Biochemist: The site on UPF0178 protein SYNTR_0995, from Bacillota, is mostly helical and mixes greasy side chains with charged ones. How does a 93-residue minibinder cover the former without stranding the latter?

The target sequence: MKILVDADACPVKNLIEEIAENYQLLVVLVCNSHHIINSNYSKVMIVDDKSQSADIAILNNTNKGDIVITNDYGLAAVALGKGAFTINFSGVQYDLKTIDYLLMQRYVKQKARQSGQKVSGPKKRSDKNNIKFKSKLIKLIEENVNIT

The starting binder: NKIKKKLKKFFKFLLKMAEKGKFDLKAFDKAFAKILKPIKKSKDLSESTKNRLKFILDFFKAIIKNYPLSKEDLIRLIKLFSERAKDIVEADQ

Modelled complex:
């Protein structure tokens, strides 16, 4: 098991690395050439700015039983098809049921805004969001890898 | 259920085309247009179920057209979305 991260806008990079180090898991951080990331723990894979370069690199390096961390629903769906586990930066584990629900929520919000109704925007990230993500990632690792 | 049968035929057609290594995007587009009309016109499905089917099928189409898929990836995705579409119809209320 290794962890692959769509790292260009990842607010939880340090948290992922802290958790992965505790479980002795490899982390691959994929970022573009305009958002270079340094890490003492992770493998950093730098890709071109071209559309989907990060997605291609993640998918080409994703095996069955790996964890892919991304907010991109398309990348998550392809990774699920490969037999990987997928989680977003808010601690929501993907399956097509959750993707289906999230797509419907986006549609409902868009229609409400077009009608002039007030819709709550995304909240600023907090310590509670980080705790939710940490708890979910740890649970996902422990359920799907022999650590002991 | 008419829509469940039509969805099964649609995904079976795509799966056969993918397994032969001859996945034709023009044939896909024609089949995709043919499945959306009966879903929209269905009297047997709730509006919520029709909307869920439309969104998941549009998302499937977007993946096929925008992501680099190996033959094996394409086959896995067809099976995955086939099961999800079946579950959506079966959960109709």
């Amino acid at each position: 098991m290794k962890i692959l991260v769509d790292a260009d806008a990842c607010p939880v990079k340090n948290l992922i690395e802290e958790i992965a180090e505790n479980y002795q898991l490899l982390v691959v951080l994929v970022c573009n050439s305009h958002h270079i990331i340094n890490s003492n723990y992770s493998k950093v894979m730098i890709v071109d700015d071209k559309s989907q370069s990060a997605d291609i690199a993640i998918l080409n390096n994703t095996n069955k039983g790996d964890i892919v961390i991304t907010n991109d629903y398309g990348l998550a769906a392809v990774a699920l098809g490969k037999g990987a586990f997928t989680i977003n930066f808010s601690g929501v584990q993907y399956d097509l049921k959750t993707i289906d629900y999230l797509l419907m929520q986006r549609y409902v919000k868009q229609k409400a805004r077009q009608s002039g109704q007030k819709v709550s925007g995304p909240k600023k990230r907090s310590d509670k969001n980080n705790i939710k993500f940490k708890s979910k990632l740890i649970k996902l690792i422990e359920e799907n890898v022999n650590i002991t | 259920n008419k829509i469940k049968k039509k969805l099964k035929k649609f995904f079976k057609f795509l799966l056969k085309m993918a397994e032969k290594g001859k996945f034709d995007l023009k044939a896909f587009d024609k089949a995709f247009a043919k499945i959306l009309k009966p879903i929209k016109k269905s009297k047997d499905l709730s509006e919520s179920t029709k909307n869920r089917l439309k969104f998941i099928l549009d998302f499937f189409k977007a993946i096929i057209k925008n992501y680099p898929l190996s033959k094996e990836d394409l086959i896995r995705l067809i099976k995955l979305f086939s099961e999800r579409a079946k579950d959506i119809v079966e959960a109709d209320q």

Structural biologist: Every structure and effect here is a computed prediction, with no experimental confirmation. The binder uses helices 3 and 4 and the loop between them. Mutations are always in the binder, and the residues they touch are the target's. Each mutant is compared with the reference, the best design so far.

Biochemist: Take phenylalanine 55 to tyrosine, phenylalanine 59 to leucine and arginine 84 to asparagine. In helix 3, Phe55 touches Met104 and Tyr107, while Phe59 lies against Tyr73, Gly74, Ala77, Ile99 and Leu103. In helix 4, Arg84 touches Leu96 and Lys97 and pairs with Asp100. Is this an improvement?

Structural biologist: No, a predicted regression, with no reliable placement on the target. Shrinking the ring at 59 or losing the salt bridge could each be responsible.

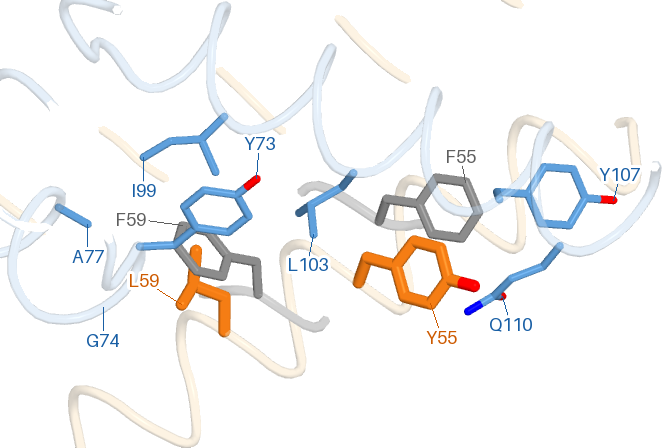
Phenylalanine 59 to leucine and phenylalanine 55 to tyrosine near the target's Tyr73, Leu103 and Tyr107, with old side chains gray, new ones orange and target residues blue. Dashes in these pictures mark polar contacts in a single prediction; the text follows the consensus of the predictions, so the two can differ.

Biochemist: What follows from leucine 77 to methionine with arginine 84 to aspartate? Leu77, in helix 4, rests on Val78.

Structural biologist: Predicted binding becomes much weaker, and the docking is uncertain. A carboxylate facing the target's Asp100 plausibly turns attraction into repulsion, though the methionine may contribute.

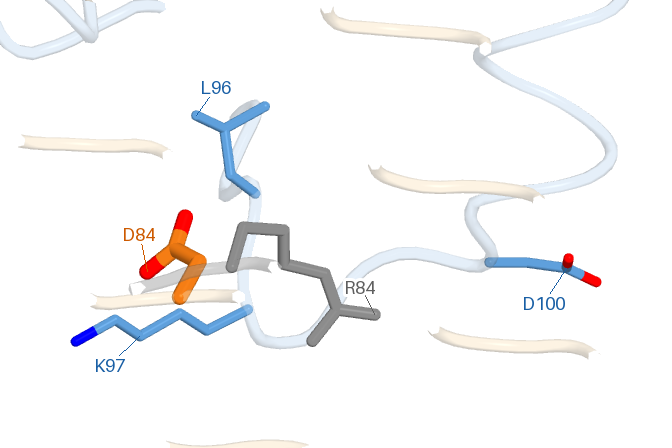
Arginine 84 to aspartate beside the target's Leu96, Lys97 and Asp100.

Biochemist: Asn51, in helix 3, only grazes Met104. Does asparagine 51 to aspartate loosen the hold?

Structural biologist: No, the modelled hold is about the same, so the reference stays. Aspartate also just brushes Met104, probably too peripherally for its charge to matter.

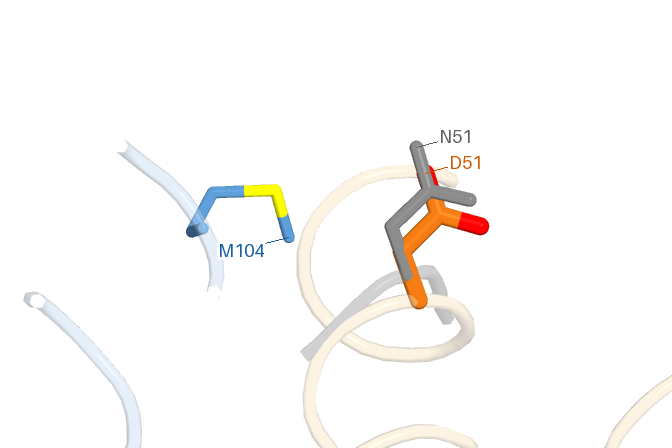
Asparagine 51 to aspartate near the target's Met104.

Biochemist: Are isoleucine 56 to leucine and tyrosine 67 to lysine bad news? Ile56, in helix 3, skims Leu96 and Asp100. The loop's Tyr67 contacts Asp55, Leu59, Gly74, Leu75 and Val78, and hydrogen-bonds to Leu75's backbone.

Structural biologist: No, good news: predicted binding rises, making this the reference. Lys67 gives up some packing but forms salt bridges with Asp55 and Asp72, while Leu56 lightly touches Ile99 and Leu103. The binder's Pro68 also gains Gln52 and Asp55. Satisfying the acidic pair seems the likeliest benefit, but neither mutation appears alone.

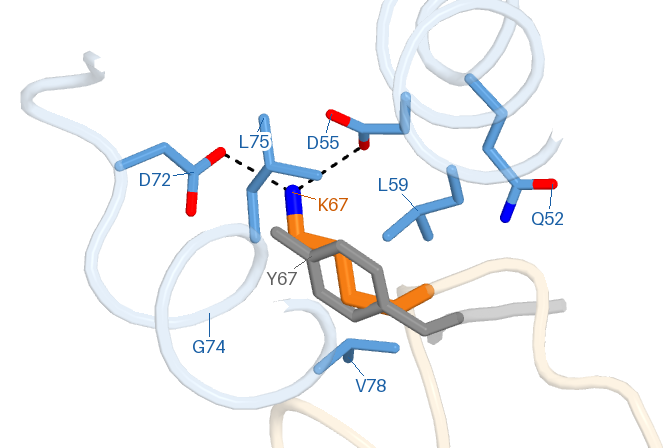
Tyrosine 67 to lysine among the target's Asp55, Asp72, Gly74 and Leu75.

Biochemist: In helix 4, consider arginine 76 to glutamine, leucine 77 to methionine and arginine 84 to tyrosine. Arg76 touches Gly81 near the like-charged Lys82, Leu77 covers Ala77 and Val78, and Arg84 now also hydrogen-bonds to the Leu96 and Lys97 backbone. Is binding preserved?

Structural biologist: No, it's predicted to fall sharply, leaving no trustworthy arrangement. Any relief of repulsion at 76 may be outweighed by losing arginine's bonds at 84 or leucine's fit at 77.

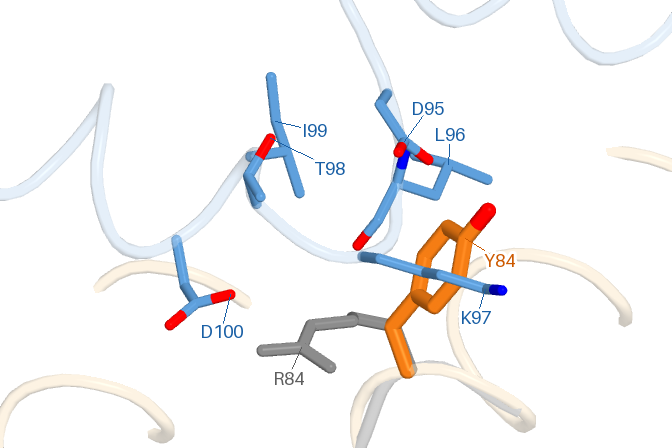
Arginine 84 to tyrosine, overlaid on the reference pose, near the target's Leu96, Lys97 and Asp100.

Biochemist: Leu80, in the binder's helix 4, touches Leu96. Is leucine 80 to methionine an improvement?

Structural biologist: Yes, a predicted improvement, and it becomes the reference. Met80 keeps Leu96 and reaches the target's Leu80 and Gly81, while the binder's Phe81 regains contact with Leu96. The longer, flexible chain probably spans a patch that branched leucine cannot.

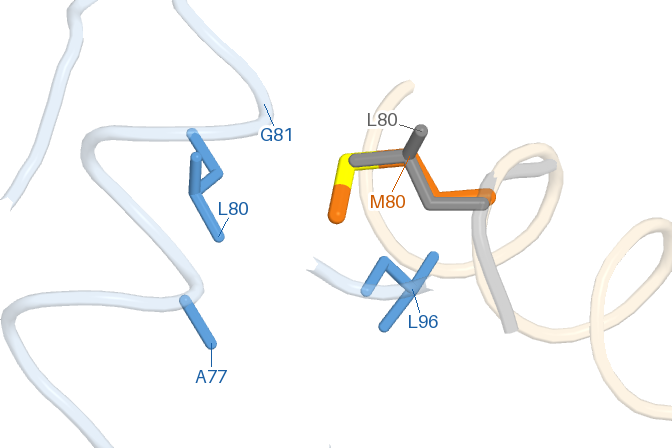
Leucine 80 to methionine beside the target's Leu80, Gly81 and Leu96.

Biochemist: What comes of arginine 52 to phenylalanine, phenylalanine 59 to methionine and arginine 84 to glutamine? Arg52, in helix 3, pairs with Asp100 as Arg84 does, hydrogen-bonds to Tyr101 and touches Met104. Phe59 still occupies its hydrophobic patch.

Structural biologist: Computed binding becomes far weaker, with no dependable complex. The target's Asp100 loses both positive partners as the ring at 59 goes, so either loss could explain it.

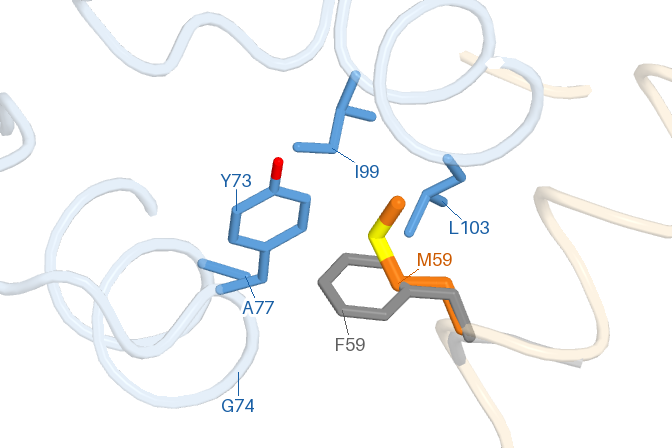
Phenylalanine 59 to methionine, overlaid on the reference pose, among the target's Tyr73, Ala77, Ile99 and Leu103.

Biochemist: Do arginine 52 to methionine, lysine 67 to arginine and aspartate 73 to tryptophan reduce the hold? All three sites form salt bridges, with Asp73, in helix 4, pairing with Lys82.

Structural biologist: Yes, the expected hold is greatly reduced, and the binder's position is unresolved. Removing the charges at 52 and 73 is a plausible cause, so I can't judge arginine at 67 separately.

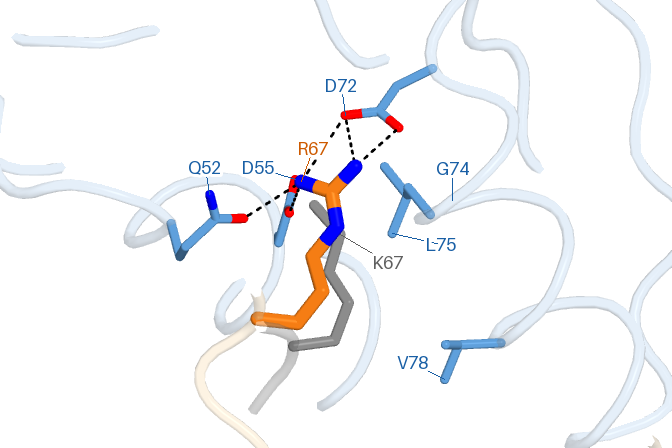
Lysine 67 to arginine near the target's Asp55 and Asp72.

Biochemist: In helix 3, are serine 48 to tyrosine, phenylalanine 55 to asparagine and isoleucine 63 to threonine bad news? Ser48 has no steady partner, Phe55 covers Met104 and Tyr107, and Ile63 touches Gly74.

Structural biologist: No, predicted binding rises, and all three enter the reference. Tyr48 lies against Met104, Thr63 keeps Gly74, and Asn55 makes only glancing contact. The binder's Asn51 now packs against Met104 and hydrogen-bonds to Tyr107, though Arg84 loses its backbone bonds. Tyr48 and Asn51 may take over the old ring's job, but no single mutation can be credited.

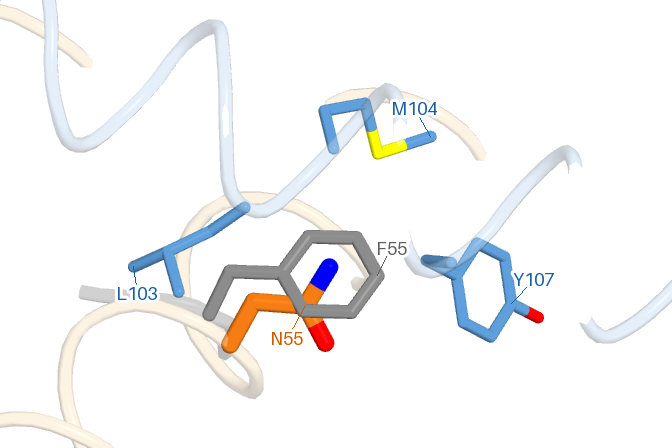
Phenylalanine 55 to asparagine beside the target's Leu103, Met104 and Tyr107.

Biochemist: Arg84 still touches Leu96 and Lys97 and pairs with Asp100. Is binding preserved with arginine 84 to histidine?

Structural biologist: Yes, essentially preserved in the prediction, and the reference keeps arginine. His84 retains the packing and hydrogen-bonds to Asp100, while the binder's Ile88 loses touch with that aspartate. So this salt bridge seems replaceable, at least with Arg52 present.

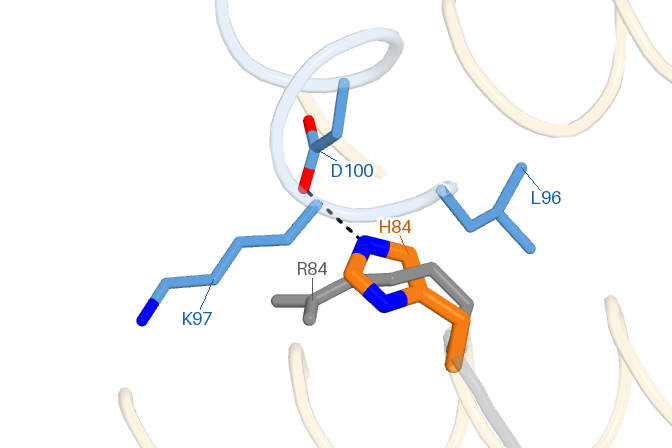
Arginine 84 to histidine beside the target's Leu96, Lys97 and Asp100.

Biochemist: Do phenylalanine 59 to glycine, proline 68 to asparagine and methionine 80 to leucine improve things? Phe59 and Met80 cover their patches, and the loop's Pro68 sits against Gln52, Asp55, Ile56 and Leu59.

Structural biologist: No, a large predicted regression, without a credible binding mode. Glycine probably leaves a cavity and loosens the helix, while the loop loses proline's rigidity and the gain at 80 is undone.

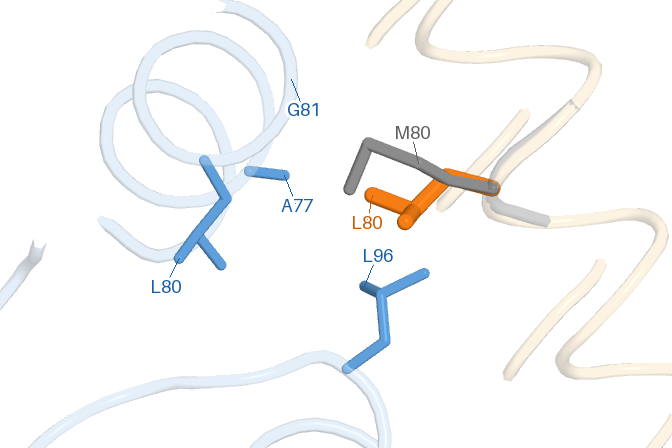
Methionine 80 to leucine, overlaid on the reference pose, near the target's Leu80, Gly81 and Leu96.

Biochemist: Asn55 merely brushes Leu103, Met104 and Tyr107. What does asparagine 55 to isoleucine do?

Structural biologist: Computed binding is essentially unchanged, so asparagine stays. Ile55 packs against those residues, but the binder's Asn51 loses its hydrogen bond to Tyr107 and Ile88 leaves Asp100. The gains and losses may cancel.

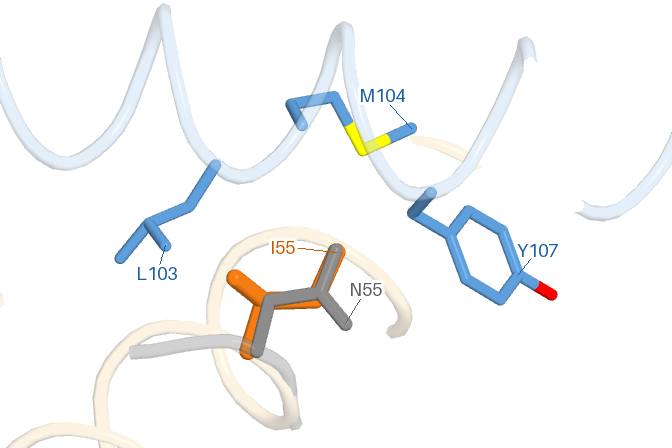
Asparagine 55 to isoleucine beside the target's Leu103, Met104 and Tyr107.

Biochemist: In the loop, do proline 68 to threonine and leucine 69 to isoleucine weaken the hold? Pro68 lies across the helix bearing Ile56, and Leu69 touches Val78.

Structural biologist: Yes, the modelled hold is much reduced. Ile69 keeps Val78, but Thr68 retains only Ile56. That points toward proline's shape, though the isoleucine could also distort the loop.

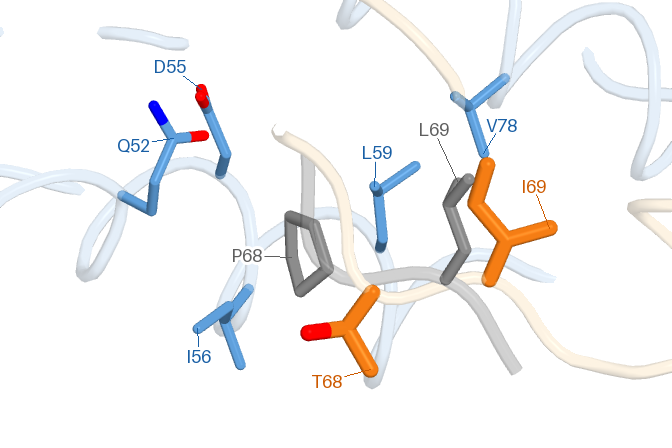
Proline 68 to threonine and leucine 69 to isoleucine near the target's Gln52, Ile56, Leu59 and Val78.

Biochemist: Asn51 now touches Met104 and hydrogen-bonds to Tyr107. Is asparagine 51 to phenylalanine bad news?

Structural biologist: Yes, predicted binding suffers badly. Phe51 contacts both residues but cannot make the hydrogen bond. That bond also vanished with Ile55 at little net cost, so the ring's bulk may matter too; the contacts alone don't explain so large a drop.

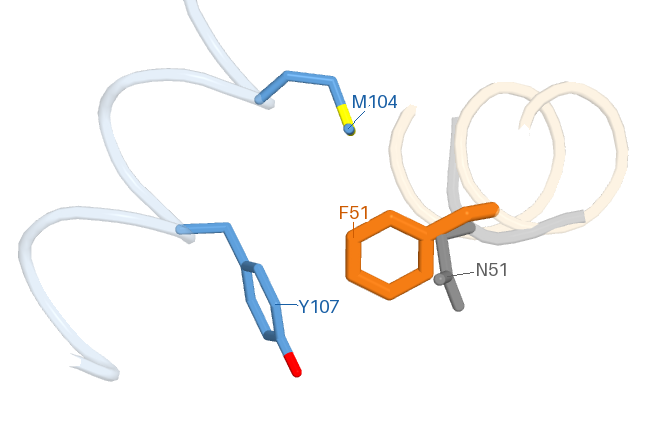
Asparagine 51 to phenylalanine beside the target's Met104 and Tyr107.

Biochemist: Is binding preserved with lysine 67 to asparagine, proline 68 to isoleucine and phenylalanine 81 to isoleucine? Lys67 bridges Asp55 and Asp72, Pro68 packs alongside, and Phe81, in helix 4, touches Leu96.

Structural biologist: No, it's expected to drop steeply. Ile81 keeps Leu96, but Asn67 barely reaches Asp55 and Ile68 has no stable partner. The binder's Asn66 loses its backbone hydrogen bond to Gln52, and Leu77 leaves Ala77 and Val78. The loop appears to peel away, taking nearby packing with it.

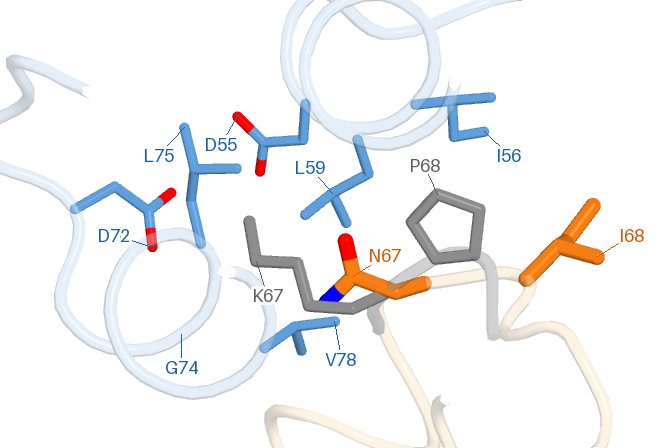
Lysine 67 to asparagine and proline 68 to isoleucine near the target's Asp55, Ile56 and Asp72.

Biochemist: Are threonine 63 to lysine and arginine 84 to isoleucine an improvement? Thr63 rests on Gly74, and Arg84 pairs with Asp100.

Structural biologist: No, a severe predicted regression, with the placement in doubt. Lysine may crowd the close approach to Gly74, and isoleucine, unlike histidine, offers Asp100 no hydrogen bond.

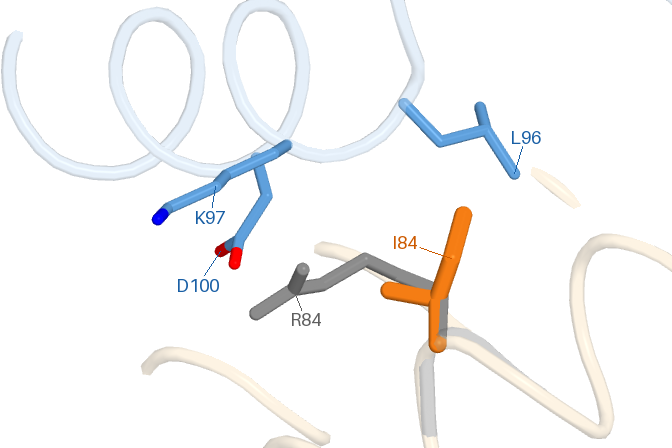
Arginine 84 to isoleucine, overlaid on the reference pose, near the target's Leu96, Lys97 and Asp100.

Biochemist: What follows from arginine 52 to asparagine, phenylalanine 59 to tyrosine and isoleucine 88 to glutamate? Arg52 and helix 4's Ile88 both meet Asp100, and Phe59 sits between Tyr73 and Leu103.

Structural biologist: Predicted binding becomes much weaker, and no convincing complex emerges. Asp100 loses a positive partner and probably gains an acidic neighbour, while the tyrosine hydroxyl may be buried unpaired.

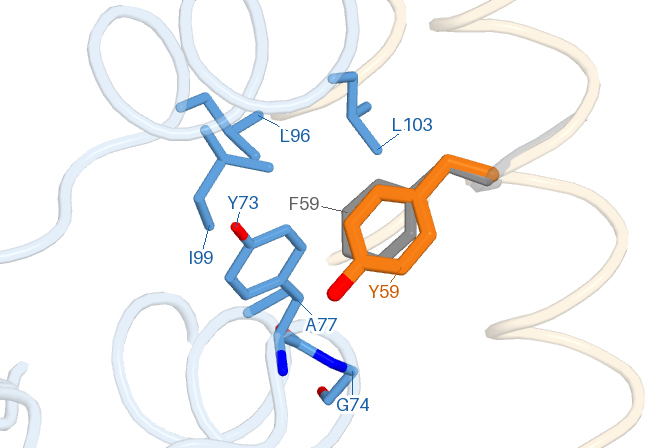
Phenylalanine 59 to tyrosine, overlaid on the reference pose, among the target's Tyr73, Ala77, Ile99 and Leu103.

Biochemist: Which design comes out best?

Structural biologist: The one carrying Tyr48, Asn55, Leu56, Thr63, Lys67 and Met80. Its interface is modelled with confidence, and it is predicted to bind far better than the start.

Its sequence: NKIKKKLKKFFKFLLKMAEKGKFDLKAFDKAFAKILKPIKKSKDLSEYTKNRLKNLLDFFKATIKNKPLSKEDLIRLIKMFSERAKDIVEADQ

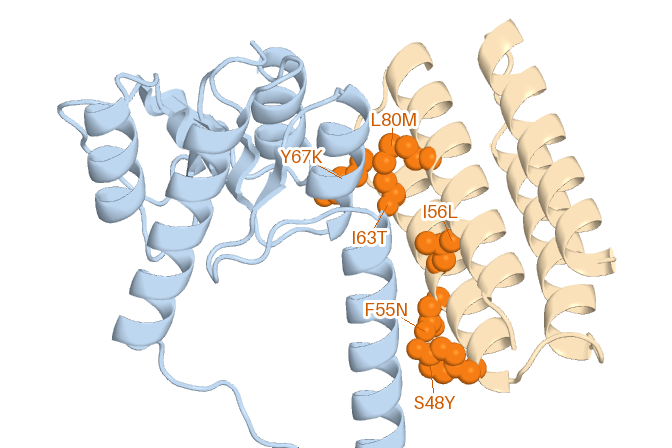
The final complex, with the target pale blue, the binder pale orange and side chains that differ from the start as orange spheres.

Biochemist: So what does this target want?

Structural biologist: The predictions favor Phe59 in the patch lined by the target's Tyr73, Ala77, Ile99 and Leu103, Leu77 against Val78, and flexible Met80 reaching toward Gly81 and Leu96. They favor Lys67 at the target's Asp55 and Asp72, with rigid Pro68 next door. The target's Asp100 suits Arg52 plus arginine or histidine at 84, and its Lys82 suits Asp73. Around the target's Met104 and Tyr107, they favor Tyr48 and a small polar residue at 51, while 55 accepts asparagine or isoleucine.

They argue against bulk at 51, acids facing Asp100, stripping salt bridges, and replacing Phe59 or Pro68. Only the first of those warnings rests on a single mutation; the others are inferred from combinations.